The target is a DUF982 domain-containing protein from an unclassified Mesorhizobium, possibly just one domain of the full protein. Its site is mostly helical, a hydrophobic patch bordered by charged side chains.

Target sequence: MATHWFSPPVYVRTDRPGVTYGCNSVEGAAEELLKWTKMGPKWRKAVQVCIDAVEDRATPEEARKAFEAAAKEEGMLLPQ

Starting nanobody (VHH): QVQLVESGGGSVQAGGSLRLSCAASGKTFALNVFGWFRQAPGKEREGVAALRRIRGTTYYADSVKGRFTVSLDNAKNTVYLQMNSLKPEDTALYYCAARMLSSGGYLDPSKYNYWGQGTQVTVSA

Computed backbone of the complex, before any changes:
Amino acid sequence: MATHWFSPPVYVRTDRPGVTYGCNSVEGAAEELLKWTKMGPKWRKAVQVCIDAVEDRATPEEARKAFEAAAKEEGMLLPQ
Amino acid sequence: QVQLVESGGGSVQAGGSLRLSCAASGKTFALNVFGWFRQAPGKEREGVAALRRIRGTTYYADSVKGRFTVSLDNAKNTVYLQMNSLKPEDTALYYCAARMLSSGGYLDPSKYNYWGQGTQVTVSA
């Protein structure tokens, strides 16, 4: 199955100080979502959109936007 | 975190039935694919059955088709494996596994993020 790329990347902090991750795929976003703990409404939306996107029922751009909102909710979002 | 806890294993004579349960807890909203795997002594872990939560689609290894049924109770976050017409060859440690994305490889253990500790099934001749 082809990777579901999106652009521009969503930049998020990692658990290592000063180390960032430029997330540019639905698959990468899903891996990050699984690490996060608040499980708020934006996180729930991002999970659903990522699931839909790998089944071609949502676009990678929709997943990028949902993931960015979830990253902000989790306190992980960084400026570009 | 996600925890998966299997139960329902035991000993049974050939031709008998068992129902395995796997209770999921933690971030269960992110779990969209559930799989049952088994490992017999001296063999590699193999896929037995899998279920996609949202679509409801099921997958089975050829060796268990028509005998085993996987199902999900969404309200209880519990996946089941009904095993009928058991054979000695079904003797193994059975594992429940889960993942988020439905990107194929549903019977491939390398595709799963979360694993239970297993429940033993022993089928006597």

Numbering is sequential along each chain, not an antibody scheme. All structures and binding outcomes here are computer predictions, with nothing measured.

At the start, the binder's CDR1 lies against target Trp43, Arg44 and Val47, with binder Lys27 hydrogen bonding to the backbone of target Leu34 and Trp36. In CDR2, Arg52 and Arg55 form salt bridges with target Glu55. In CDR3, Met100 and Leu101 cover the patch around target Ala30, Leu34, Ile51 and Val54. Every mutation below is in the binder.

## Mutant 1: position 107

Relative to the starting design, leucine 107 to tyrosine makes the nanobody a better predicted binder. Neither side chain keeps a steady hold on the target from this CDR3 position. Binder Arg55 gains packing against target Glu55, but the contacts give no clear explanation, and the effect may be indirect. Tyr107 carries forward.

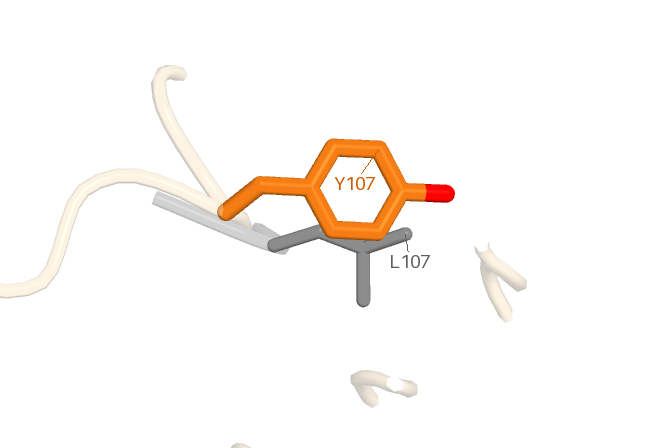
Leucine 107 to tyrosine, with the old side chain gray and the new one orange; target residues, blue in the close-ups, are too distant to appear here. Throughout, dashed lines are the polar contacts of just the one model drawn; a bond that most other predictions lack is treated as absent in the text.

## Mutant 2: positions 29 and 55

Once phenylalanine 29 to leucine and arginine 55 to valine are made, the predicted interaction stays about level with the best design so far. Phe29 rests on target Trp43, Arg44 and Val47, while leucine keeps only Arg44. Val55 gives up the salt bridge to target Glu55, but also removes a positive charge near target Arg57. That relief, plus new contacts from binder Asn32 and Ser102 to Glu55, may offset the losses. Neither mutation is kept.

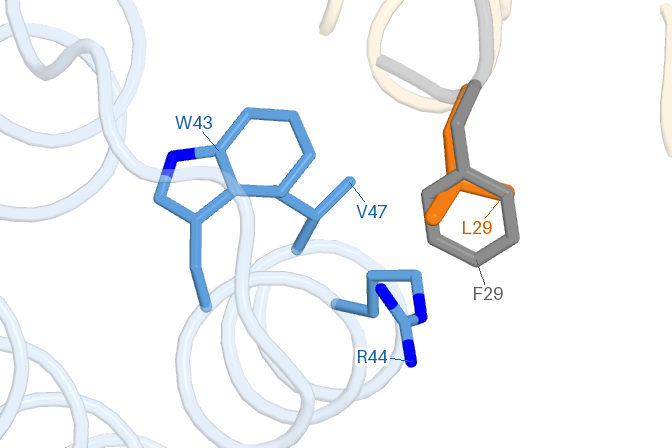
Phenylalanine 29 to leucine beside target Trp43, Arg44 and Val47.

## Mutant 3: positions 29 and 113

With phenylalanine 29 to tyrosine and asparagine 113 to tryptophan, the modelled association seems to deteriorate. Tyr29 keeps the same partners as phenylalanine. Asn113 only grazes target Leu34, whereas tryptophan lies against both Leu34 and Glu31. The added contact doesn't account for the decline, and either mutation could be responsible. Both are dropped.

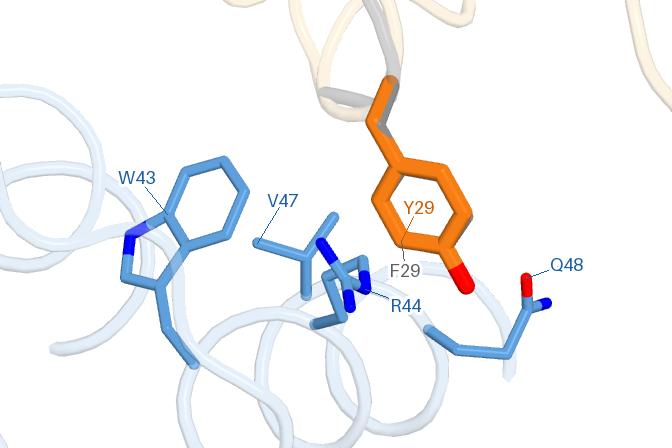
Phenylalanine 29 to tyrosine beside target Trp43, Arg44, Val47 and Gln48.

## Mutant 4: positions 100, 101, 104 and 111

Introducing methionine 100 to tyrosine, leucine 101 to phenylalanine, glycine 104 to serine and lysine 111 to glutamine sharply decreases predicted affinity. No reliable bound arrangement emerges. Gly104 and Lys111 have no lasting target contacts to lose, but Met100 and Leu101 sit on the hydrophobic patch, on either side of the contacts they share with target Ala30 and Ile51. Rigid rings may fit poorly there, though this mutant can't isolate the cause. The set is discarded.

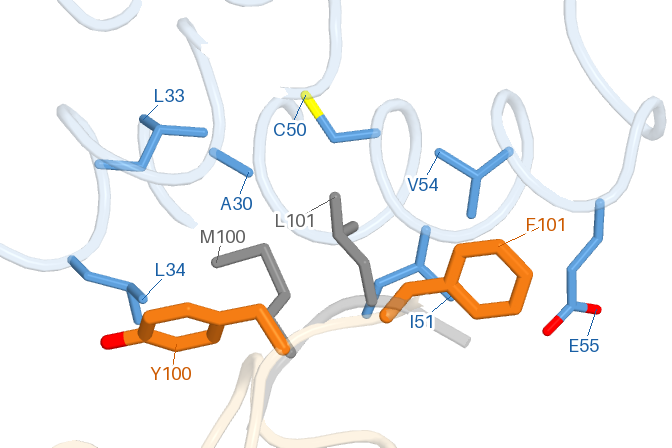
Methionine 100 to tyrosine and leucine 101 to phenylalanine, overlaid on the earlier pose near target Ala30, Leu34, Ile51 and Val54.

## Mutant 5: positions 30, 32, 52 and 101

Combining alanine 30 to tryptophan, asparagine 32 to tyrosine, arginine 52 to tyrosine and leucine 101 to phenylalanine strongly disfavors predicted binding. The nanobody's placement becomes uncertain. Beforehand, binder Ala30 touches target Trp43 and Val47, and Asn32 and Leu101 both meet target Ile51, so aromatic replacements could crowd the interface. Tyr52 also lacks the charge for a salt bridge with target Glu55. None is retained.

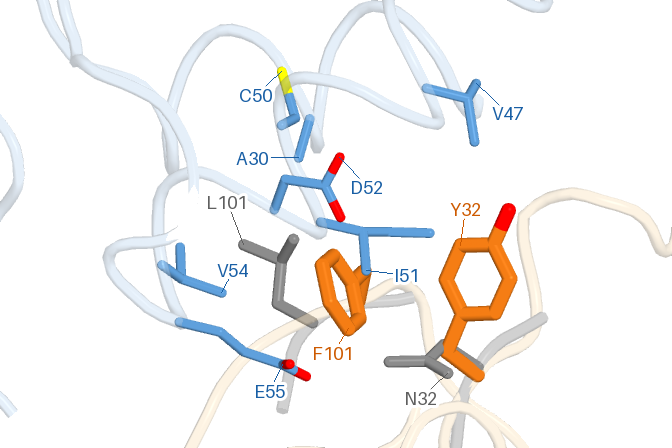
Leucine 101 to phenylalanine and asparagine 32 to tyrosine, overlaid on the earlier pose near target Ala30, Val47, Ile51 and Glu55.

## Mutant 6: positions 101 and 114

Relative to the best design so far, leucine 101 to isoleucine with tyrosine 114 to tryptophan makes a much poorer predicted binder. Isoleucine keeps target Ala30 and Val54 but loses Glu27, Cys50 and Ile51. Trp114 rests on target Leu34 as tyrosine does, while binder Lys27 loses its hydrogen bonds to the target backbone. Isoleucine branches closer to the main chain than leucine, which may spoil the fit, although tryptophan could contribute too. Both are set aside.

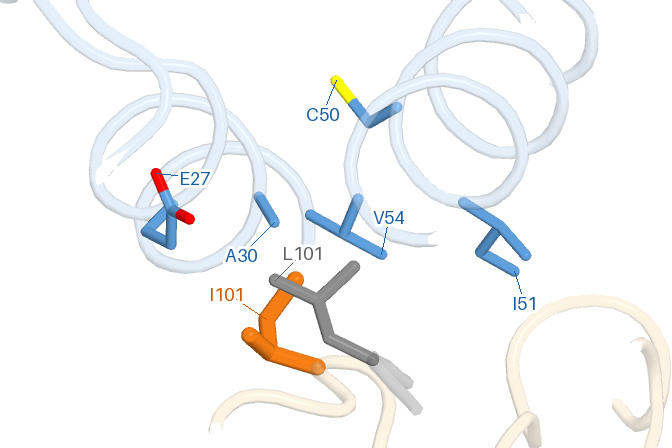
Leucine 101 to isoleucine among target Glu27, Ala30, Cys50, Ile51 and Val54.

## Mutant 7: positions 100 and 113

Once methionine 100 to lysine and asparagine 113 to leucine are made, the predicted interaction is severely undermined. The complex has no dependable geometry. Asn113 is peripheral, but Met100 nestles against target Ala30, Leu34, Val47 and Ile51. Burying a charge among those nonpolar residues would be costly, making lysine the likelier cause. Neither goes forward.

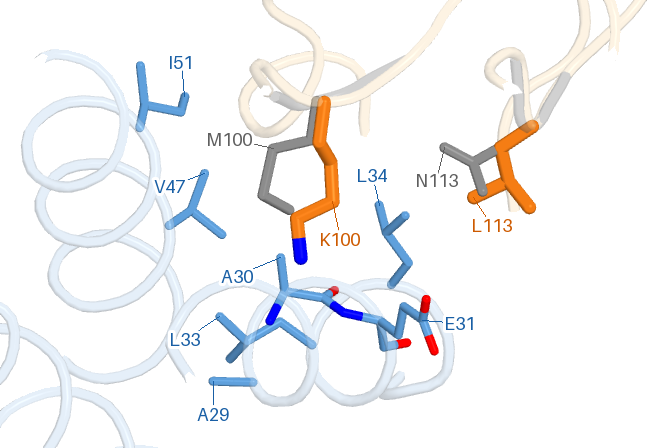
Methionine 100 to lysine and asparagine 113 to leucine, overlaid on the earlier pose near target Ala30, Leu34, Val47 and Ile51.

## Mutant 8: positions 29 and 54

With phenylalanine 29 to valine and isoleucine 54 to lysine, the modelled association seems to improve. Val29 keeps target Trp43, lets go of Arg44 and Val47, and gains a backbone hydrogen bond to Gln48. Lys54 preserves isoleucine's packing on target Ile51 and adds a hydrogen bond to Gln48 and a salt bridge with Asp52, despite the nearby positive Arg57. Binder Asn32 also hydrogen bonds to target Glu55.

Lysine plausibly suits this border because its carbon chain can cover a nonpolar residue while its tip reaches polar ones. The mutations share the credit, and both carry forward.

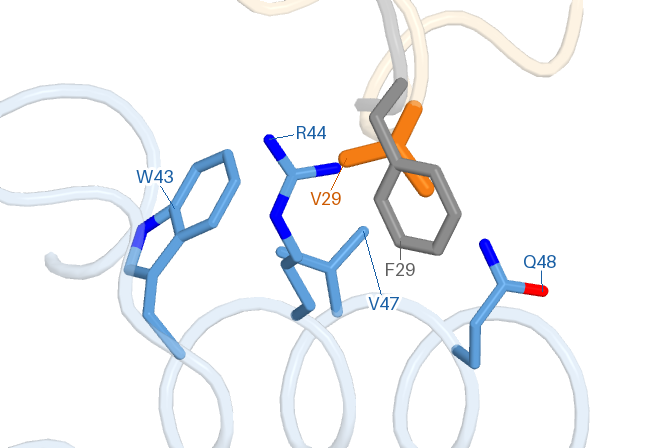
Phenylalanine 29 to valine beside target Trp43, Arg44, Val47 and Gln48.

## Mutant 9: position 101

Introducing leucine 101 to serine greatly decreases predicted affinity. Leucine's packing on target Glu27, Ala30, Ile51 and Val54 gives way to an unresolved binding mode. As a lone mutation, this shows that the position matters, probably because a small polar group can't cover that surface. Leu101 stays.

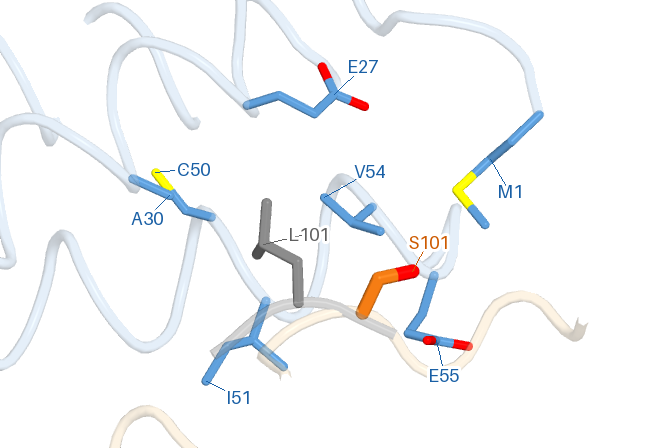
Leucine 101 to serine near target Glu27, Ala30, Cys50, Ile51 and Val54.

## Mutant 10: positions 55, 57, 103 and 113

Together, arginine 55 to lysine, threonine 57 to serine, serine 103 to glycine and asparagine 113 to threonine favor predicted binding. Arg55 hydrogen bonds to the backbone of target Glu55 but sits near target Arg57. Lys55 only brushes Glu55 and avoids that like-charge encounter. The other mutated positions have little or no target contact before or after, while binder Leu101 picks up target Cys50. Less repulsion and better seating may explain the gain, though no single mutation is isolated. All four join the best design so far.

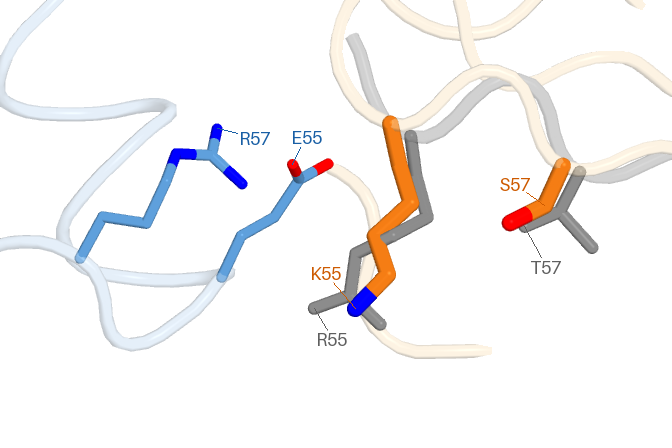
Arginine 55 to lysine and threonine 57 to serine, with target Glu55 and Arg57.

## Mutant 11: position 114

Relative to the best design so far, tyrosine 114 to threonine makes a poorer predicted binder. By now Tyr114 only skims target Leu34, and threonine has no steady contact. So small a loss hardly explains the result; the ring may help support CDR3. Tyrosine is kept.

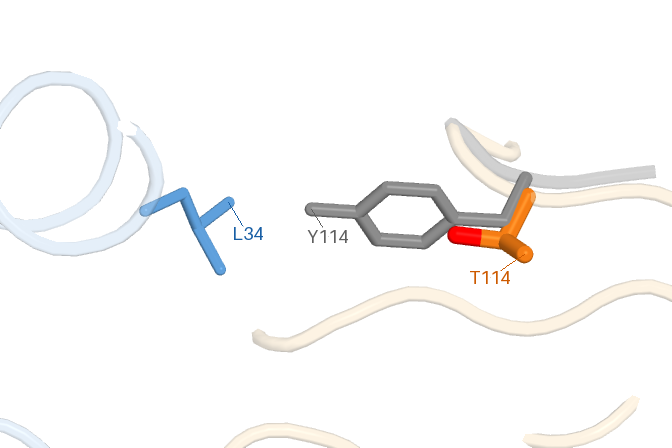
Tyrosine 114 to threonine near target Leu34.

## Mutant 12: position 114

Once tyrosine 114 to leucine is made, the predicted interaction is badly undermined. Leucine also loses the light touch on target Leu34. Further away, binder Val29 loses its backbone hydrogen bond to target Gln48, while binder Ala30 settles against target Trp43 and Val47. This suggests a shift in how the nanobody sits, and hydrophobicity alone apparently can't replace tyrosine. The mutation is dropped.

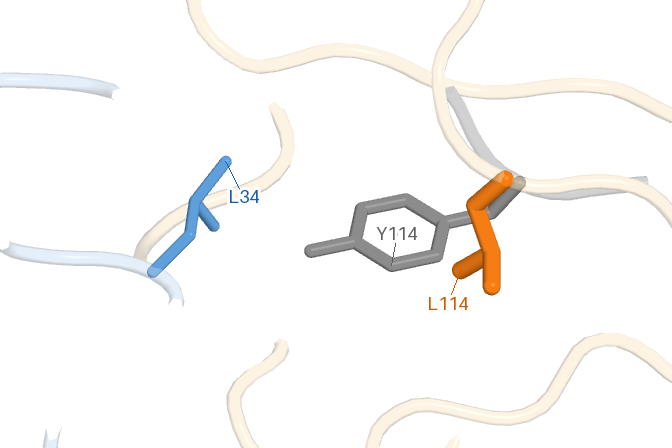
Tyrosine 114 to leucine near target Leu34.

## Mutant 13: positions 100 and 102

With methionine 100 to isoleucine and serine 102 to methionine, the modelled association seems to deteriorate drastically. No convincing complex forms. Isoleucine is nonpolar but may lack methionine's flexible reach across target Leu34, Val47 and Ile51. Met102 removes the hydroxyl suited to hydrogen bonding with target Glu55. Either could matter, and neither is kept.

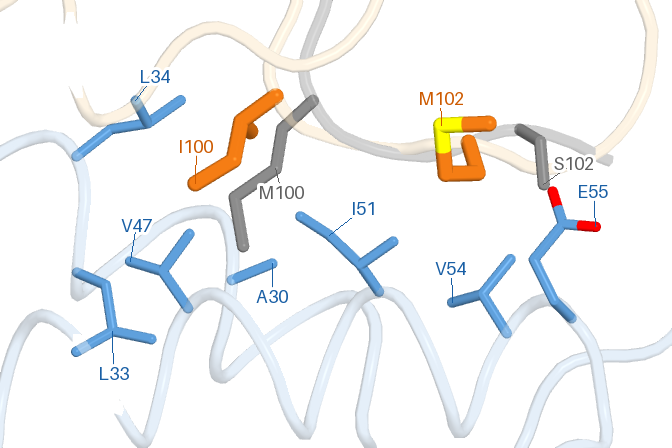
Methionine 100 to isoleucine and serine 102 to methionine, overlaid on the earlier pose near target Leu34, Val47, Ile51 and Glu55.

## Mutant 14: positions 29 and 114

Introducing valine 29 to phenylalanine and tyrosine 114 to threonine decreases predicted affinity. Phe29 spreads over target Trp43, Arg44, Val47 and Gln48 but loses the backbone hydrogen bond, and Thr114 again leaves target Leu34. Threonine alone gives a similar decline, so phenylalanine can't be blamed, but its broader packing brings no rescue. Both are discarded.

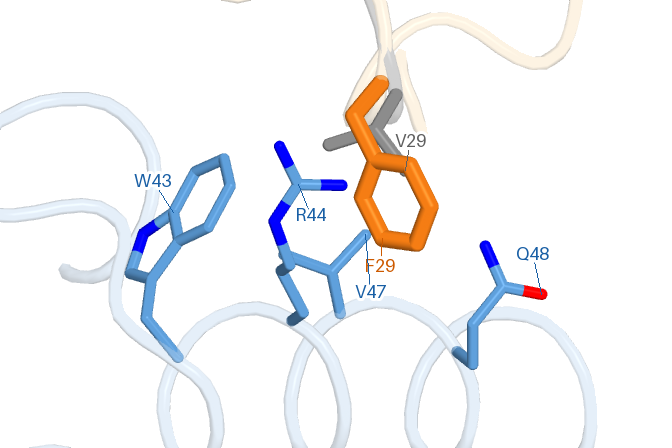
Valine 29 to phenylalanine beside target Trp43, Arg44, Val47 and Gln48.

## Mutant 15: positions 32 and 101

Pairing asparagine 32 to leucine with leucine 101 to tyrosine heavily disfavors predicted binding. The docking becomes unreliable. Asn32 both touches target Ile51 and hydrogen bonds to Glu55, and a leucine side chain could do only the first. Tyr101 may also be too bulky for leucine's place between target Ala30 and Val54. Neither carries forward.

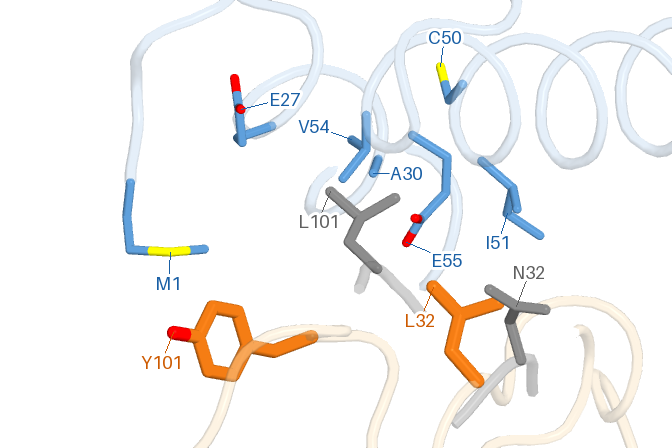
Leucine 101 to tyrosine and asparagine 32 to leucine near target Ala30, Ile51, Val54 and Glu55.

## Mutant 16: position 101

Relative to the best design so far, leucine 101 to alanine makes a far poorer predicted binder. No trustworthy bound structure remains. Alanine is nonpolar, but its methyl group presumably can't span target Ala30, Cys50, Ile51 and Val54, so size seems to matter as well. Leucine is retained.

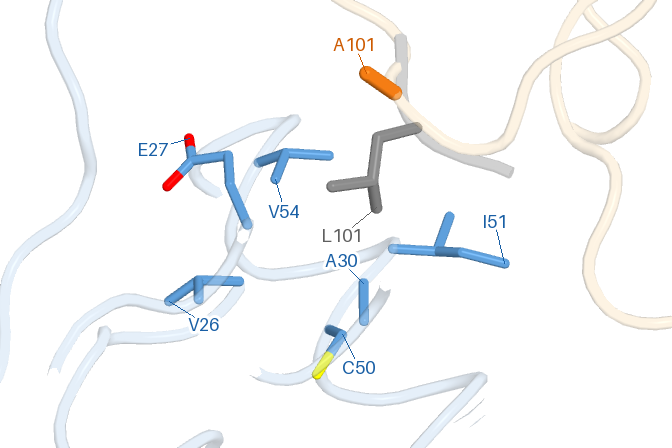
Leucine 101 to alanine near target Ala30, Cys50, Ile51 and Val54.

## Mutant 17: position 101

Once leucine 101 to arginine is made, the predicted interaction is deeply undermined. The nanobody finds no well-defined position. Target Glu27 might look like a salt-bridge partner, but leucine's other neighbors are largely nonpolar and probably accommodate a long, charged side chain poorly. The mutation is not kept.

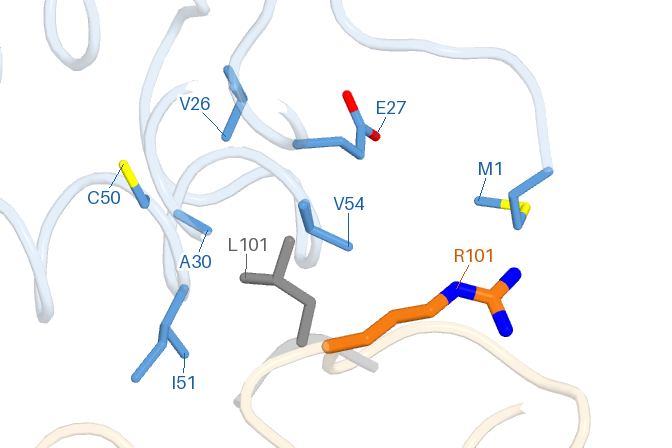
Leucine 101 to arginine, overlaid on the earlier pose near target Glu27, Ala30, Cys50, Ile51 and Val54.

## What this target wants

The best design overall is mutant 10, with a confidently modelled interface and far better predicted binding than the start. It carries Val29, Lys54, Lys55, Ser57, Gly103, Tyr107 and Thr113.

Final sequence: QVQLVESGGGSVQAGGSLRLSCAASGKTVALNVFGWFRQAPGKEREGVAALRRKKGSTYYADSVKGRFTVSLDNAKNTVYLQMNSLKPEDTALYYCAARMLSGGGYYDPSKYTYWGQGTQVTVSA

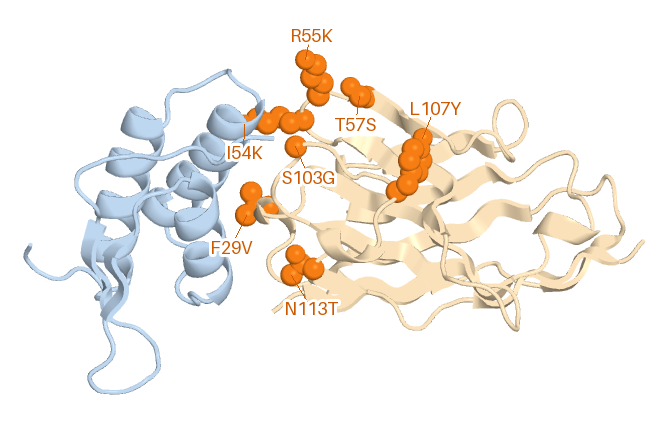
The final complex, with the target pale blue, the binder pale orange and side chains that differ from the start as orange spheres.

The predictions favor binder Met100 and Leu101 on the hydrophobic patch formed by target Ala30, Leu34, Val47, Cys50, Ile51 and Val54. Position 101 appears to need leucine's size and nonpolar character. Every mutant that changes either residue fares far worse, though Met100 is never changed alone.

Around that core, they favor polar partners: binder Asn32, Arg52 and Ser102 for target Glu55, and Lys54 for target Gln48 and Asp52. Binder Lys27 holds the target backbone at Leu34 and Trp36, and a compact Val29 suffices against target Trp43. Tyr107 and Tyr114 are preferred despite little direct contact.

The predictions argue against charged, small or aromatic replacements in the core and against swapping Tyr114 for threonine or leucine. More tentatively, they discourage stripping polar partners from target Glu55 or crowding target Arg57 with positive charge.